The residue that stands out at this site is an aspartate, the only acidic side chain on a surface made mostly of greasy and neutral polar groups. It belongs to the target, a putative bacterial transcriptional regulator of the LysR family, a class of proteins that typically bind DNA to control genes. The binder is a 75-residue miniprotein. Nothing described here was ever made or tested: the structures and the binding effects alike are computed predictions.

Target sequence: MEIKQLRYFIEVAKREHISETALELNIAQSAISRQITLLEQELNVSLFKKQGRNITLTSEGKLLFNEALRIIEHLDSTIEQFQSHGLTKNKSIYIGYDESDVSHMLLPLIQTFHLQNDTHVIPSLLEHDTIINSVLNGNIDIGFTELTPEIRKHKQLHMLPLFEEHYHLYAPSDDPITMATHPPLIQFEHSHIYCLAPFAETVKKQLRKITKSDVYTISSQPLAQYLLRQKEGYIISSQNIHLPESKSWIDIKLDHTELKRTICAITKEPYTKSDIGILLTLIQQLMTKTSTFH
Starting binder sequence: MEELDVSPETLIQLMKYLVPYFREYKRQGYSPHLFEQYRNMAKNAAELFKEKAKAAGTSAGEEEMDYLLSLFEKN

Structure prediction before any mutation:
């Protein structure tokens, strides 16, 4: 296995297009294809599948993508340590993040930060609890994750809210709930509720507290549409996942409910005077949903 | 909070970094939320650009920023 194969795999996975990757890297498309094929042969799995004119990650491909990011990050960090003669190379900012909209928005902001700052930014995909522990023990400088009661109560963490995720309800068009502007969620007692992934676990737990309905998780939009057409229950999803318009169902915003989550940045220190502070301010100003921030 | 030290030219480049991601998320339809988040970032960057350009006493890049922002329309 070659490091170059992992780098090519990552770049193809990000773009989901081999020809675009070849153009961006200034490399022949056949060279990239060959390296991916050699990687797949060595691992004895398929990493990509065709989706129309594009490619997408298989289940095995998603596993490798996460691990390859960690491997390449560790390698790059190790190289930087030797180039700086060890511990005195504290010109790097280590970021931990989990699955949220932040993971899809960080890269262009990091690239922008680098236009005016020499400090390298090294992002790692981590789980929620690992992010908290890594901030506290100094292994990362900034964590991006869901704001939880644990974080809110923690005296050694400084927290910066970034944005809220709100949720939608999809109901069959003839369901009585469609007549309400602000339907109470307790009215779901006689229906199944299907949470369409991606869906925050904390919001799912909150939903289970306020309804007696059976709560399931699904990941297929065609399945969600089928369930609505069959009147098998309600679909709840993040406000940013939109089912196609249909006469069979109505989209109802749940902005009036407690079904929401806040994504925040966490740090061990209030970084107001450092490269960490500059990066945090850039992220805050670009990721917040209001145009009137100060 | 500290005033962000970012140049108008850097904000132009940020917009250029956002365009390919926005186009890809729009085309694939993987997450309509990311489409709207990228529109929000573009709007925030354009507002910050106007603020920084005014503070610098320049109109340089204003036409390019307006063009780049137009690429984030819903249609």

That aspartate is the target's Asp101. On the same face, the target offered His104, Met105, Pro108, Leu109, Thr112, Leu115 and Gln116 from helices, then Leu282, Gln285 and Leu286 from another helical stretch, with Gln239, Asn240 and His242 in a loop. The starting binder met them with its first loop and its first two helices. Each trial below was compared with the current lead, which at first was this starting design.

## Trial 1: Val6Ser + Gln37Arg + Asn40Leu

Consider Val6Ser + Gln37Arg + Asn40Leu, which was predicted to worsen binding by a wide margin, so the lead stayed as it was. On the binder's second helix, Gln37 had hydrogen-bonded to the target's Asp101 and packed against Met105. Arg37 formed a salt bridge with Asp101, reached Phe163 and hydrogen-bonded to the backbone of Met287. Nearby, Asn40 gave up its packing on Lys289 for a faint touch on Thr290. In the first loop, residue 6 made only slight contact either way. The pose shifted, and binder Ser7 lost a backbone hydrogen bond to Gln116. Opposite charges attract, but here the new salt bridge apparently could not offset the rest.

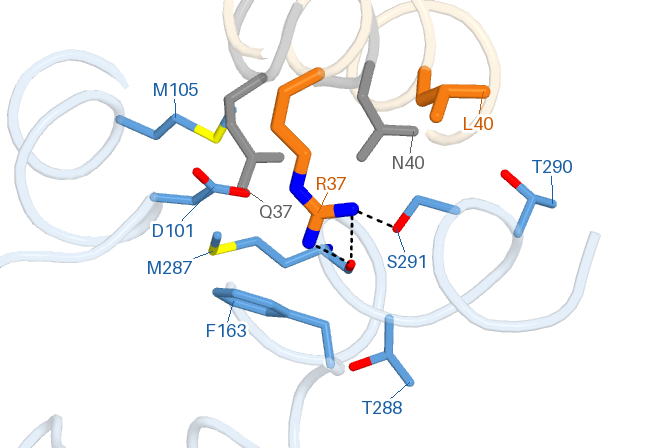
Gln37Arg and Asn40Leu near the target's Asp101, Met105, Phe163 and Thr290, with the old side chains gray, the new ones orange and the target's residues blue. Only one of the repeated predictions is pictured each time, with dashes for its possible hydrogen bonds; the description keeps to bonds found in a majority of the models.

## Trial 2: Leu4Phe + Tyr30Phe + Glu47Ser

The modeled complex suggested that Leu4Phe + Tyr30Phe + Glu47Ser, versus the current lead, loosened binding to the target. The mutations were dropped. In the first loop, Phe4 kept Leu4's packing on the target's Thr281 and Leu282 and added Ile278. Residue 30, between the helices, gained only a light brush with His242, and residue 47 had no steady contact before or after. The visible losses lay elsewhere: Asn44's side chain lost hydrogen bonds to the backbones of Gln285 and Thr288, and Tyr17 came off Pro108. Extra greasy contact at position 4 probably did not make up for those.

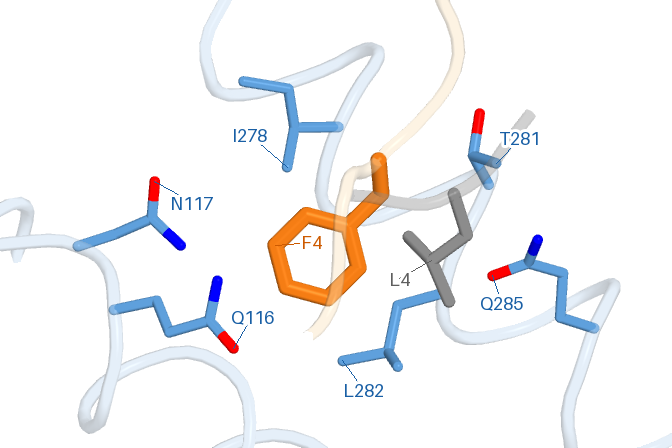
Leu4Phe beside the target's Ile278, Thr281 and Leu282.

## Trial 3: Val6Leu + Leu34Met + Glu36Asn

The Val6Leu + Leu34Met + Glu36Asn variant's engagement with the target likely intensified, and all three mutations were carried into a new current lead. Leu6 now packed on the target's Thr112, where Val6 had only grazed Gln116. On helix 2, Met34 exchanged Leu34's contact with Asp101 for Met105 and Asn240, while keeping His104. Residue 36 had no steady contact in either version. Binder Tyr25 gained a hydrogen bond to His104, though Gln37 lost its bond to Asp101. Leucine's larger greasy side chain may have helped at position 6, but the three mutations were never separated.

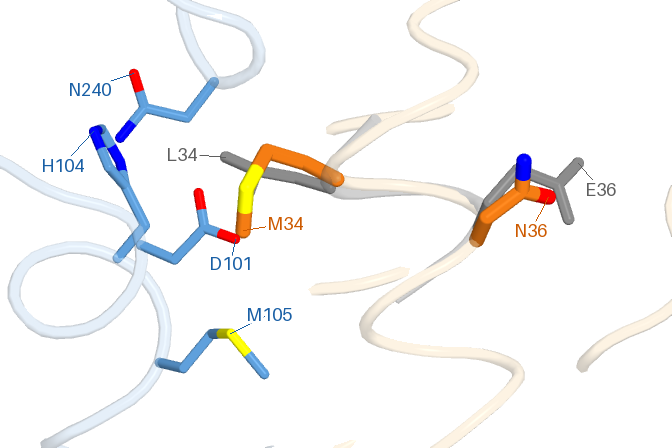
Leu34Met and Glu36Asn near the target's Asp101, His104, Met105 and Asn240, with the old binder laid onto the new pose.

## Trial 4: Asp5Ile + Gln28Ser + Leu48Pro

It was Asp5Ile + Gln28Ser + Leu48Pro that was being evaluated, and the resulting binder was predicted to be far looser than the current lead, which therefore stood. In the lead, the backbone of Asp5 hydrogen-bonded to the target's Gln116, while Gln28 and Leu48 had no steady contact. The modeling could not place this variant reliably, so there were no new contacts to compare. Asp5Ile did replace a charged side chain with a greasy one, but whether that caused the drop remained unclear.

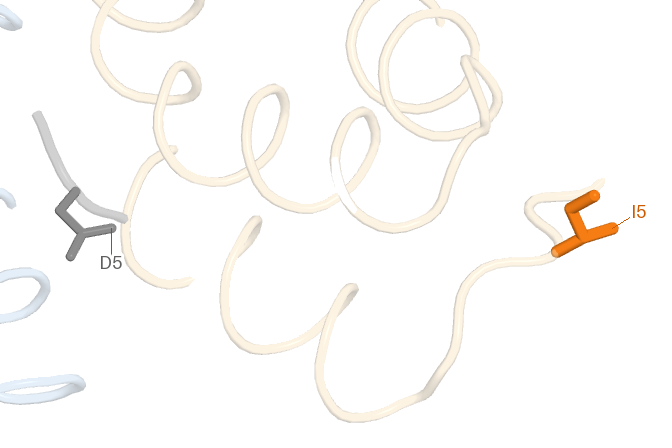
Asp5Ile, with the variant laid onto the earlier design's pose and no target residue close enough to be drawn.

## Trial 5: Leu4Pro + Tyr21Lys + Leu48Thr

Note: Leu4Pro + Tyr21Lys + Leu48Thr was expected to weaken the complex with the target severely, and the lead was kept. Leu4 had been packing on the target's Thr281, Leu282, Gln285 and Leu286. On helix 1, Tyr21 had lain against Pro108, and Leu48 had no steady contact. Again the variant's position could not be trusted. A likely factor was the exchange of tyrosine's aromatic ring for a charged lysine beside a proline, but the trial did not isolate it.

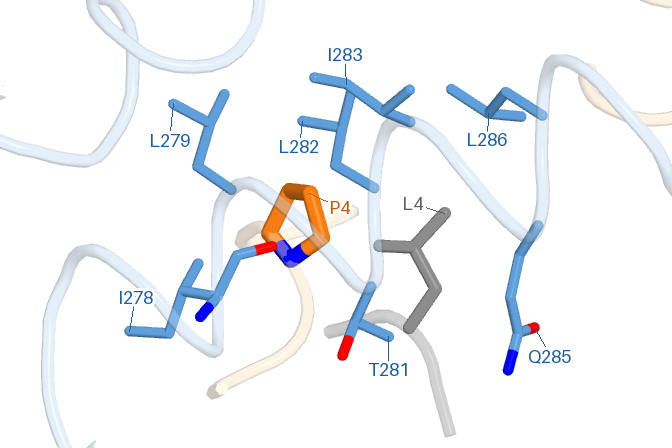
Leu4Pro near the target's Thr281, Leu282, Gln285 and Leu286, with the variant laid onto the earlier design's pose.

## Trial 6: Thr10Asp + Gln13Leu + Asn40Glu

Consider Thr10Asp + Gln13Leu + Asn40Glu, which was predicted to worsen binding greatly, leaving the lead in place. On helix 1, Thr10 had hydrogen-bonded to the target's Gln116 and packed on it and Leu115, which Gln13 also covered. Asn40, on helix 2, had only skimmed Ser291. No dependable pose came back for the variant. Two of the mutations added negative charge, which may have suited this largely uncharged surface poorly.

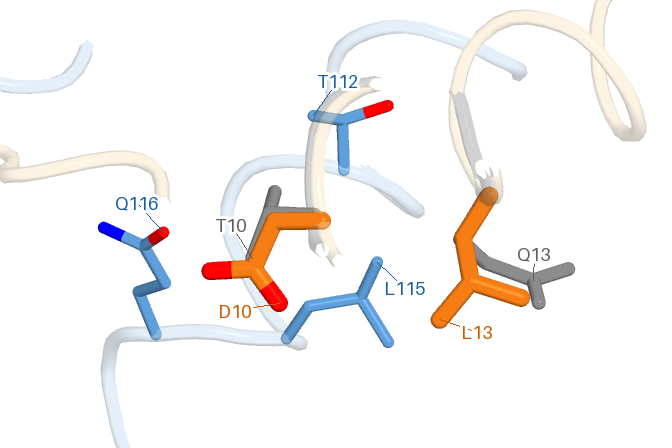
Thr10Asp and Gln13Leu near the target's Thr112, Leu115 and Gln116, with the variant laid onto the earlier design's pose.

## Trial 7: Gln28Glu + Pro32Glu + Gln37Asn

The modeled complex suggested that Gln28Glu + Pro32Glu + Gln37Asn, versus the current lead, loosened binding to the target, and none of the three was kept. Asn37 looked good on paper: it held Met105 and gained a hydrogen bond to the target's Asp101. At the start of helix 2, however, Pro32 had packed on His242, and Glu32 had no steady contact. Glu28 merely grazed Lys62. Elsewhere, Tyr17 lost Thr112 and Met34 lost Met105. Replacing a greasy proline with a charged side chain plausibly cost the His242 contact.

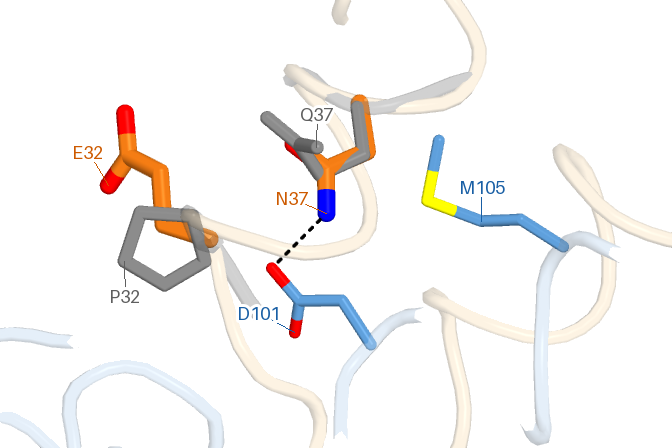
Gln37Asn and Pro32Glu near the target's Asp101 and Met105, with the old binder laid onto the new pose.

## Trial 8: Leu4Tyr + Tyr17Ile + Leu18Phe

The Leu4Tyr + Tyr17Ile + Leu18Phe variant's engagement with the target likely remained steady, so the lead did not change. Tyr4 gave up Thr281 and Leu286 but gained hydrogen bonds to the target's Gln116 and Asn117, and kept Leu282. On helix 1, Ile17 still packed on Gln111 and Leu115, trading Thr112 for Pro108, and Phe18 added Leu109 to Leu18's Pro108. Against this, Ser7 lost its hydrogen bonds to Gln116. The gains and losses seem to have roughly balanced, with greasy character preserved at positions 17 and 18.

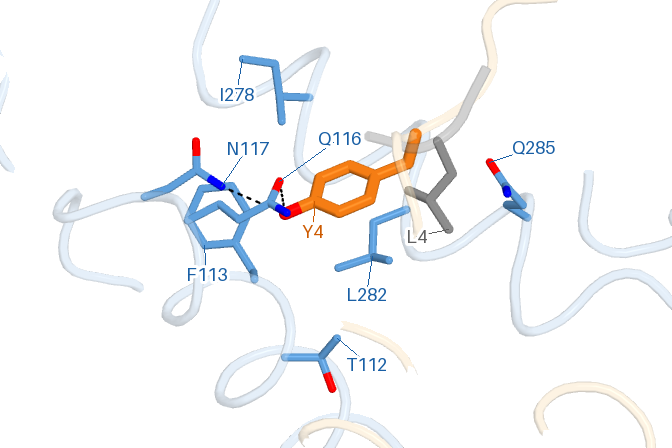
Leu4Tyr near the target's Gln116, Asn117, Ile278, Leu282 and Gln285.

## Trial 9: Glu2Leu + Lys43Glu + Leu48Ser

It was Glu2Leu + Lys43Glu + Leu48Ser that was being evaluated, and the resulting binder was predicted to be much looser than the current lead, which remained. Near the binder's start, Glu2's backbone had hydrogen-bonded to the target's Gln285; Leu2 scarcely met that residue. On helix 2, Lys43 had packed on Phe293, and Glu43 made no steady contact. Residue 48 had none in either design. Asn44 also lost a hydrogen bond to the backbone of Lys289. The lost contacts fit the direction of the result, though perhaps not its full size.

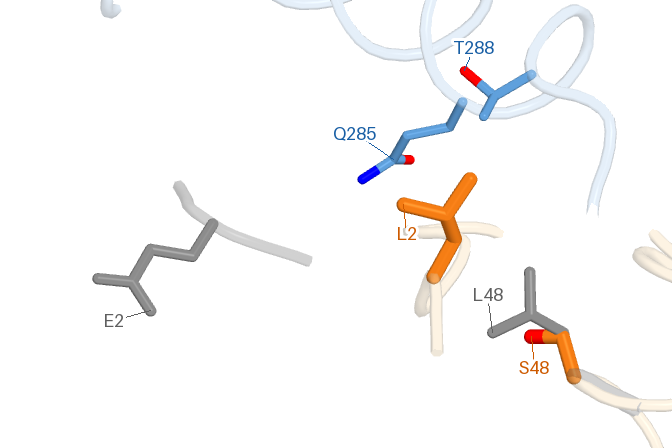
Glu2Leu and Leu48Ser near the target's Gln285 and Thr288, with the old binder laid onto the new pose.

## Trial 10: His33Phe + Gln37Arg + Leu48Ile

Note: His33Phe + Gln37Arg + Leu48Ile was expected to weaken the complex with the target by a large margin. The lead held. At the start of helix 2, His33 had hydrogen-bonded to the target's Asp101 and Gln239. Phe33 packed on Gln239 and Lys253 instead. Arg37 again formed a salt bridge with Asp101, touched Phe163 and hydrogen-bonded to the backbone of Glu164, while Ile48 met Gln285 and Leu286 only lightly. Phenylalanine's side chain cannot hydrogen-bond as histidine's can, which may be part of the reason.

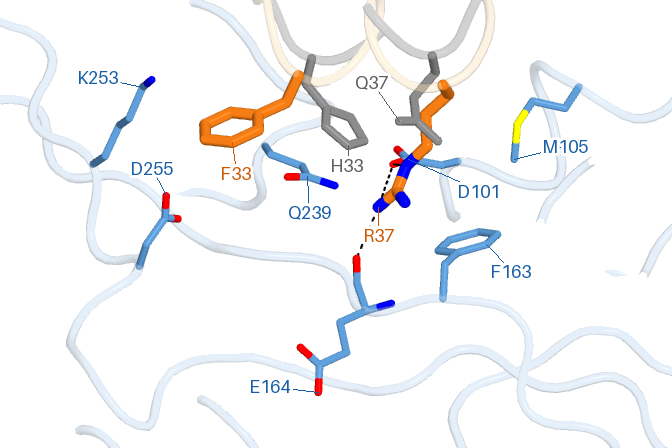
Gln37Arg and His33Phe near the target's Asp101, Met105, Phe163, Gln239 and Lys253.

## Trial 11: Leu6His + Tyr21Trp + Ser31Asp

Consider Leu6His + Tyr21Trp + Ser31Asp, which was predicted to worsen binding heavily; the lead carried on unchanged. Leu6 had packed on the target's Thr112, Tyr21 had covered Pro108, and Ser31, in the loop before helix 2, had lightly met His242. The variant could not be placed with confidence, so its contacts explain nothing. Tryptophan is aromatic like tyrosine but larger, and may have been hard to fit there.

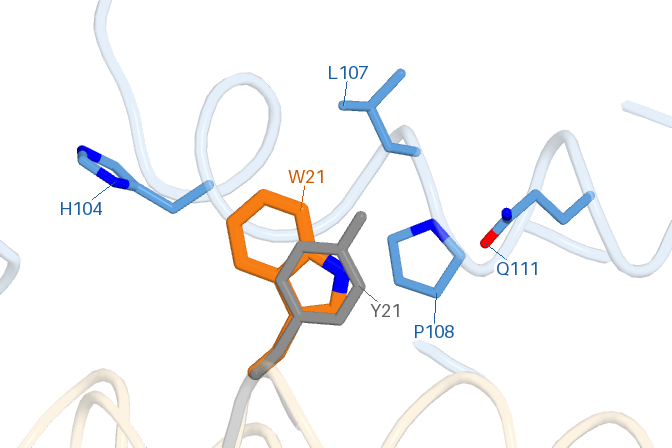
Tyr21Trp near the target's His104, Leu107, Pro108 and Gln111, with the variant laid onto the earlier design's pose.

## Trial 12: Glu2Pro + Ser31Leu + His33Gln

The modeled complex suggested that Glu2Pro + Ser31Leu + His33Gln, versus the current lead, loosened binding to the target dramatically, and the mutations were discarded. Leu31 packed properly on the target's His242, and Pro2 found Gly277 after losing the backbone bond to Gln285. Gln33, though, kept only faint touches on His168 and Gln239, without His33's hydrogen bonds to Asp101 and Gln239. Gln37 did regain a bond to Asp101. It seems that a polar side chain at position 33 was not enough unless it actually made those bonds.

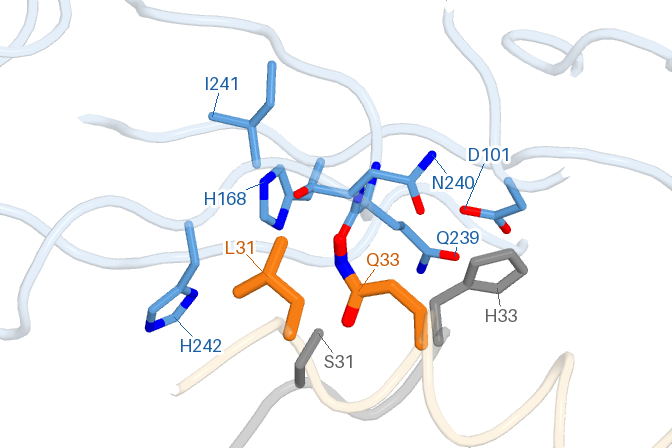
His33Gln and Ser31Leu near the target's Asp101, His168, Gln239, Asn240 and His242.

## Trial 13: Tyr30His + Ala45Phe + Glu73Leu

The Tyr30His + Ala45Phe + Glu73Leu variant's engagement with the target likely faded sharply, and the lead stayed put. Beforehand, Tyr30 had made light contact with the target's His242, Leu243 and Glu245, Ala45 had just reached Leu286, and Glu73, near the binder's end, had no steady contact. No trustworthy pose emerged afterward. Phenylalanine is much bulkier than alanine, so crowding at position 45 was possible but unproven.

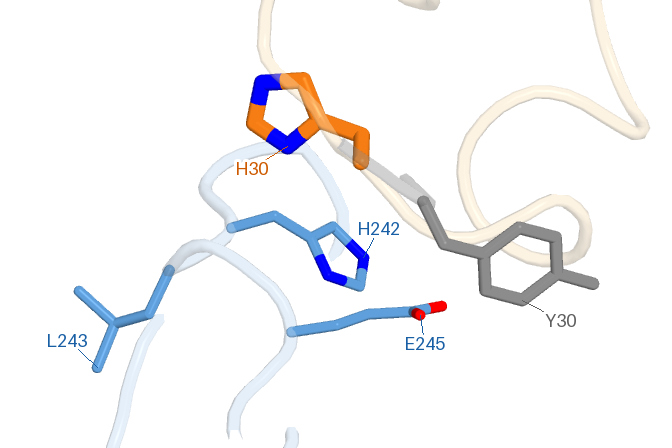
Tyr30His near the target's His242, Leu243 and Glu245, with the variant laid onto the earlier design's pose.

## Trial 14: Ser31Ala + His33Tyr + Glu73Ala

It was Ser31Ala + His33Tyr + Glu73Ala that was being evaluated, and the resulting binder was predicted to be far looser than the current lead, which was retained. Tyr33 packed on the target's Asn240 and shared a backbone-to-backbone hydrogen bond with it, but His33's bonds to Asp101 and Gln239 were gone. Ala31 lost the light touch on His242, and residue 73 had no steady contact in either version. The pose shifted, and Tyr38 came away from Met105. Tyrosine's greater bulk may have kept position 33 from engaging Asp101.

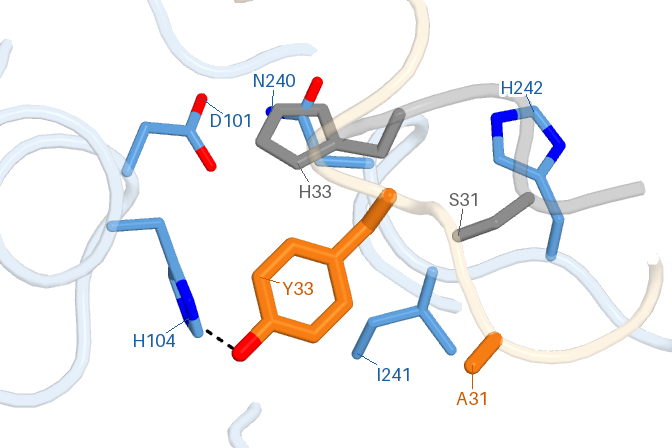
His33Tyr and Ser31Ala near the target's Asp101, His104, Asn240 and His242, with the old binder laid onto the new pose.

## Trial 15: Leu4Ile + Gln37Lys + Lys43Tyr

Note: Leu4Ile + Gln37Lys + Lys43Tyr was expected to weaken the complex with the target, so the lead survived. At the mutated positions, little seemed to change. Ile4 kept all four of Leu4's partners, Lys37 still packed on the target's Met105, and Tyr43 stayed on Phe293. Asn44 even gained contacts with Ser291. The losses were Glu2's backbone bond to Gln285 and Tyr17's packing on Thr112. These contacts do not clearly account for the result.

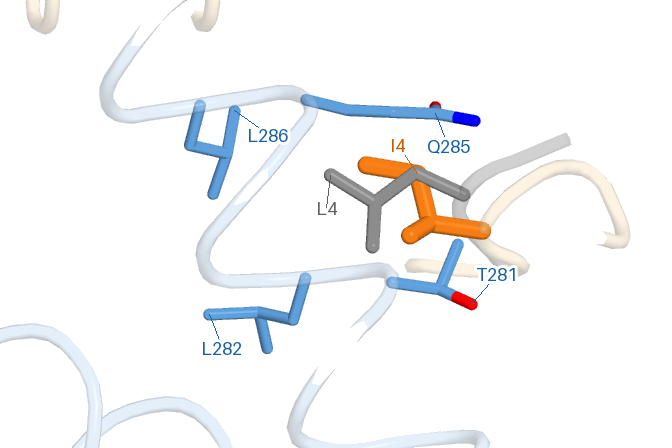
Leu4Ile near the target's Thr281, Leu282, Gln285 and Leu286.

## Trial 16: His33Ser + Met34Leu + Met65Phe

Consider His33Ser + Met34Leu + Met65Phe, which was predicted to improve binding; all three mutations were carried forward into a new current lead. Ser33 kept a hydrogen bond to the target's Asp101 and made another to the backbone of Gln239. Leu34, the starting residue restored, packed on Asp101 and His104. Residue 65, on helix 3, had no steady contact before or after. Tyr21 gained Leu107 and a hydrogen bond to Gln111, while Leu4 exchanged Gln285 and Leu286 for Ile278. Serine, small and polar, may have suited position 33, but the credit could not be divided.

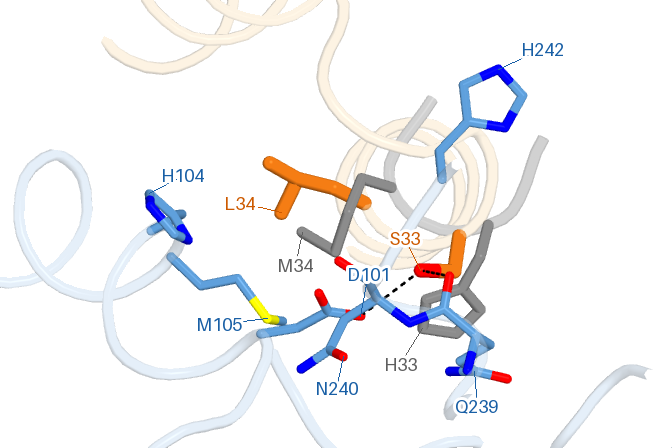
His33Ser and Met34Leu near the target's Asp101, His104, Met105, Gln239 and Asn240.

## What this target wants from a binder

The trial 16 design finished as the overall best, predicted to bind better than the starting design. It differs from the start by Val6Leu, His33Ser, Glu36Asn and Met65Phe.

Final binder sequence: MEELDLSPETLIQLMKYLVPYFREYKRQGYSPSLFNQYRNMAKNAAELFKEKAKAAGTSAGEEEFDYLLSLFEKN

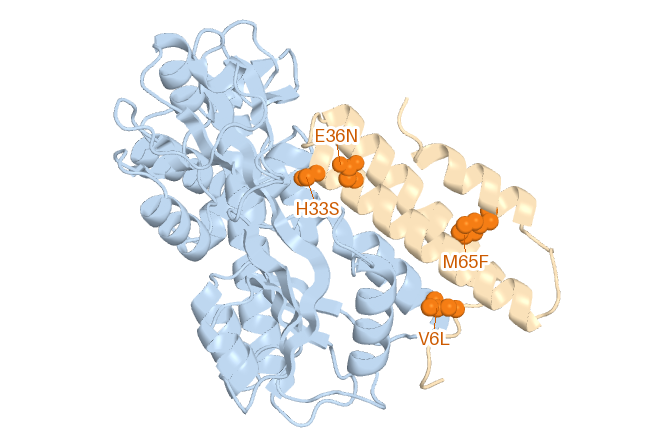
The whole final complex, with the target pale blue, the binder pale orange and the side chains that differ from the start as orange spheres.

The predictions favored a small or medium polar side chain at position 33 that truly hydrogen-bonds to the target's Asp101 and Gln239. Serine and histidine did so; phenylalanine, tyrosine and glutamine did not, and each appeared in a much weaker set. At position 37, glutamine remained the safest choice. Arginine formed a salt bridge with Asp101 twice, yet both sets fell far behind, so an attractive charge pair was no guarantee.

Greasy side chains were favored at position 34, where leucine and methionine both served, and at position 6, where leucine came with a gain while serine and histidine came with large losses. Position 4 also leaned greasy, and tyrosine was tolerated there. Along helix 1, Tyr17, Leu18 and Tyr21 covered Pro108 and its neighbors. Isoleucine at 17 and phenylalanine at 18 held level together, whereas lysine or tryptophan at 21 came with large losses. Thr10 bonded to Gln116, and aspartate there belonged to a failing set.

Leu14, Tyr38, Met41 and Asn44 were never mutated, but they carried contacts in the final model and look worth keeping. Since mutations always came in threes, each of these lessons is a lean, not a proof.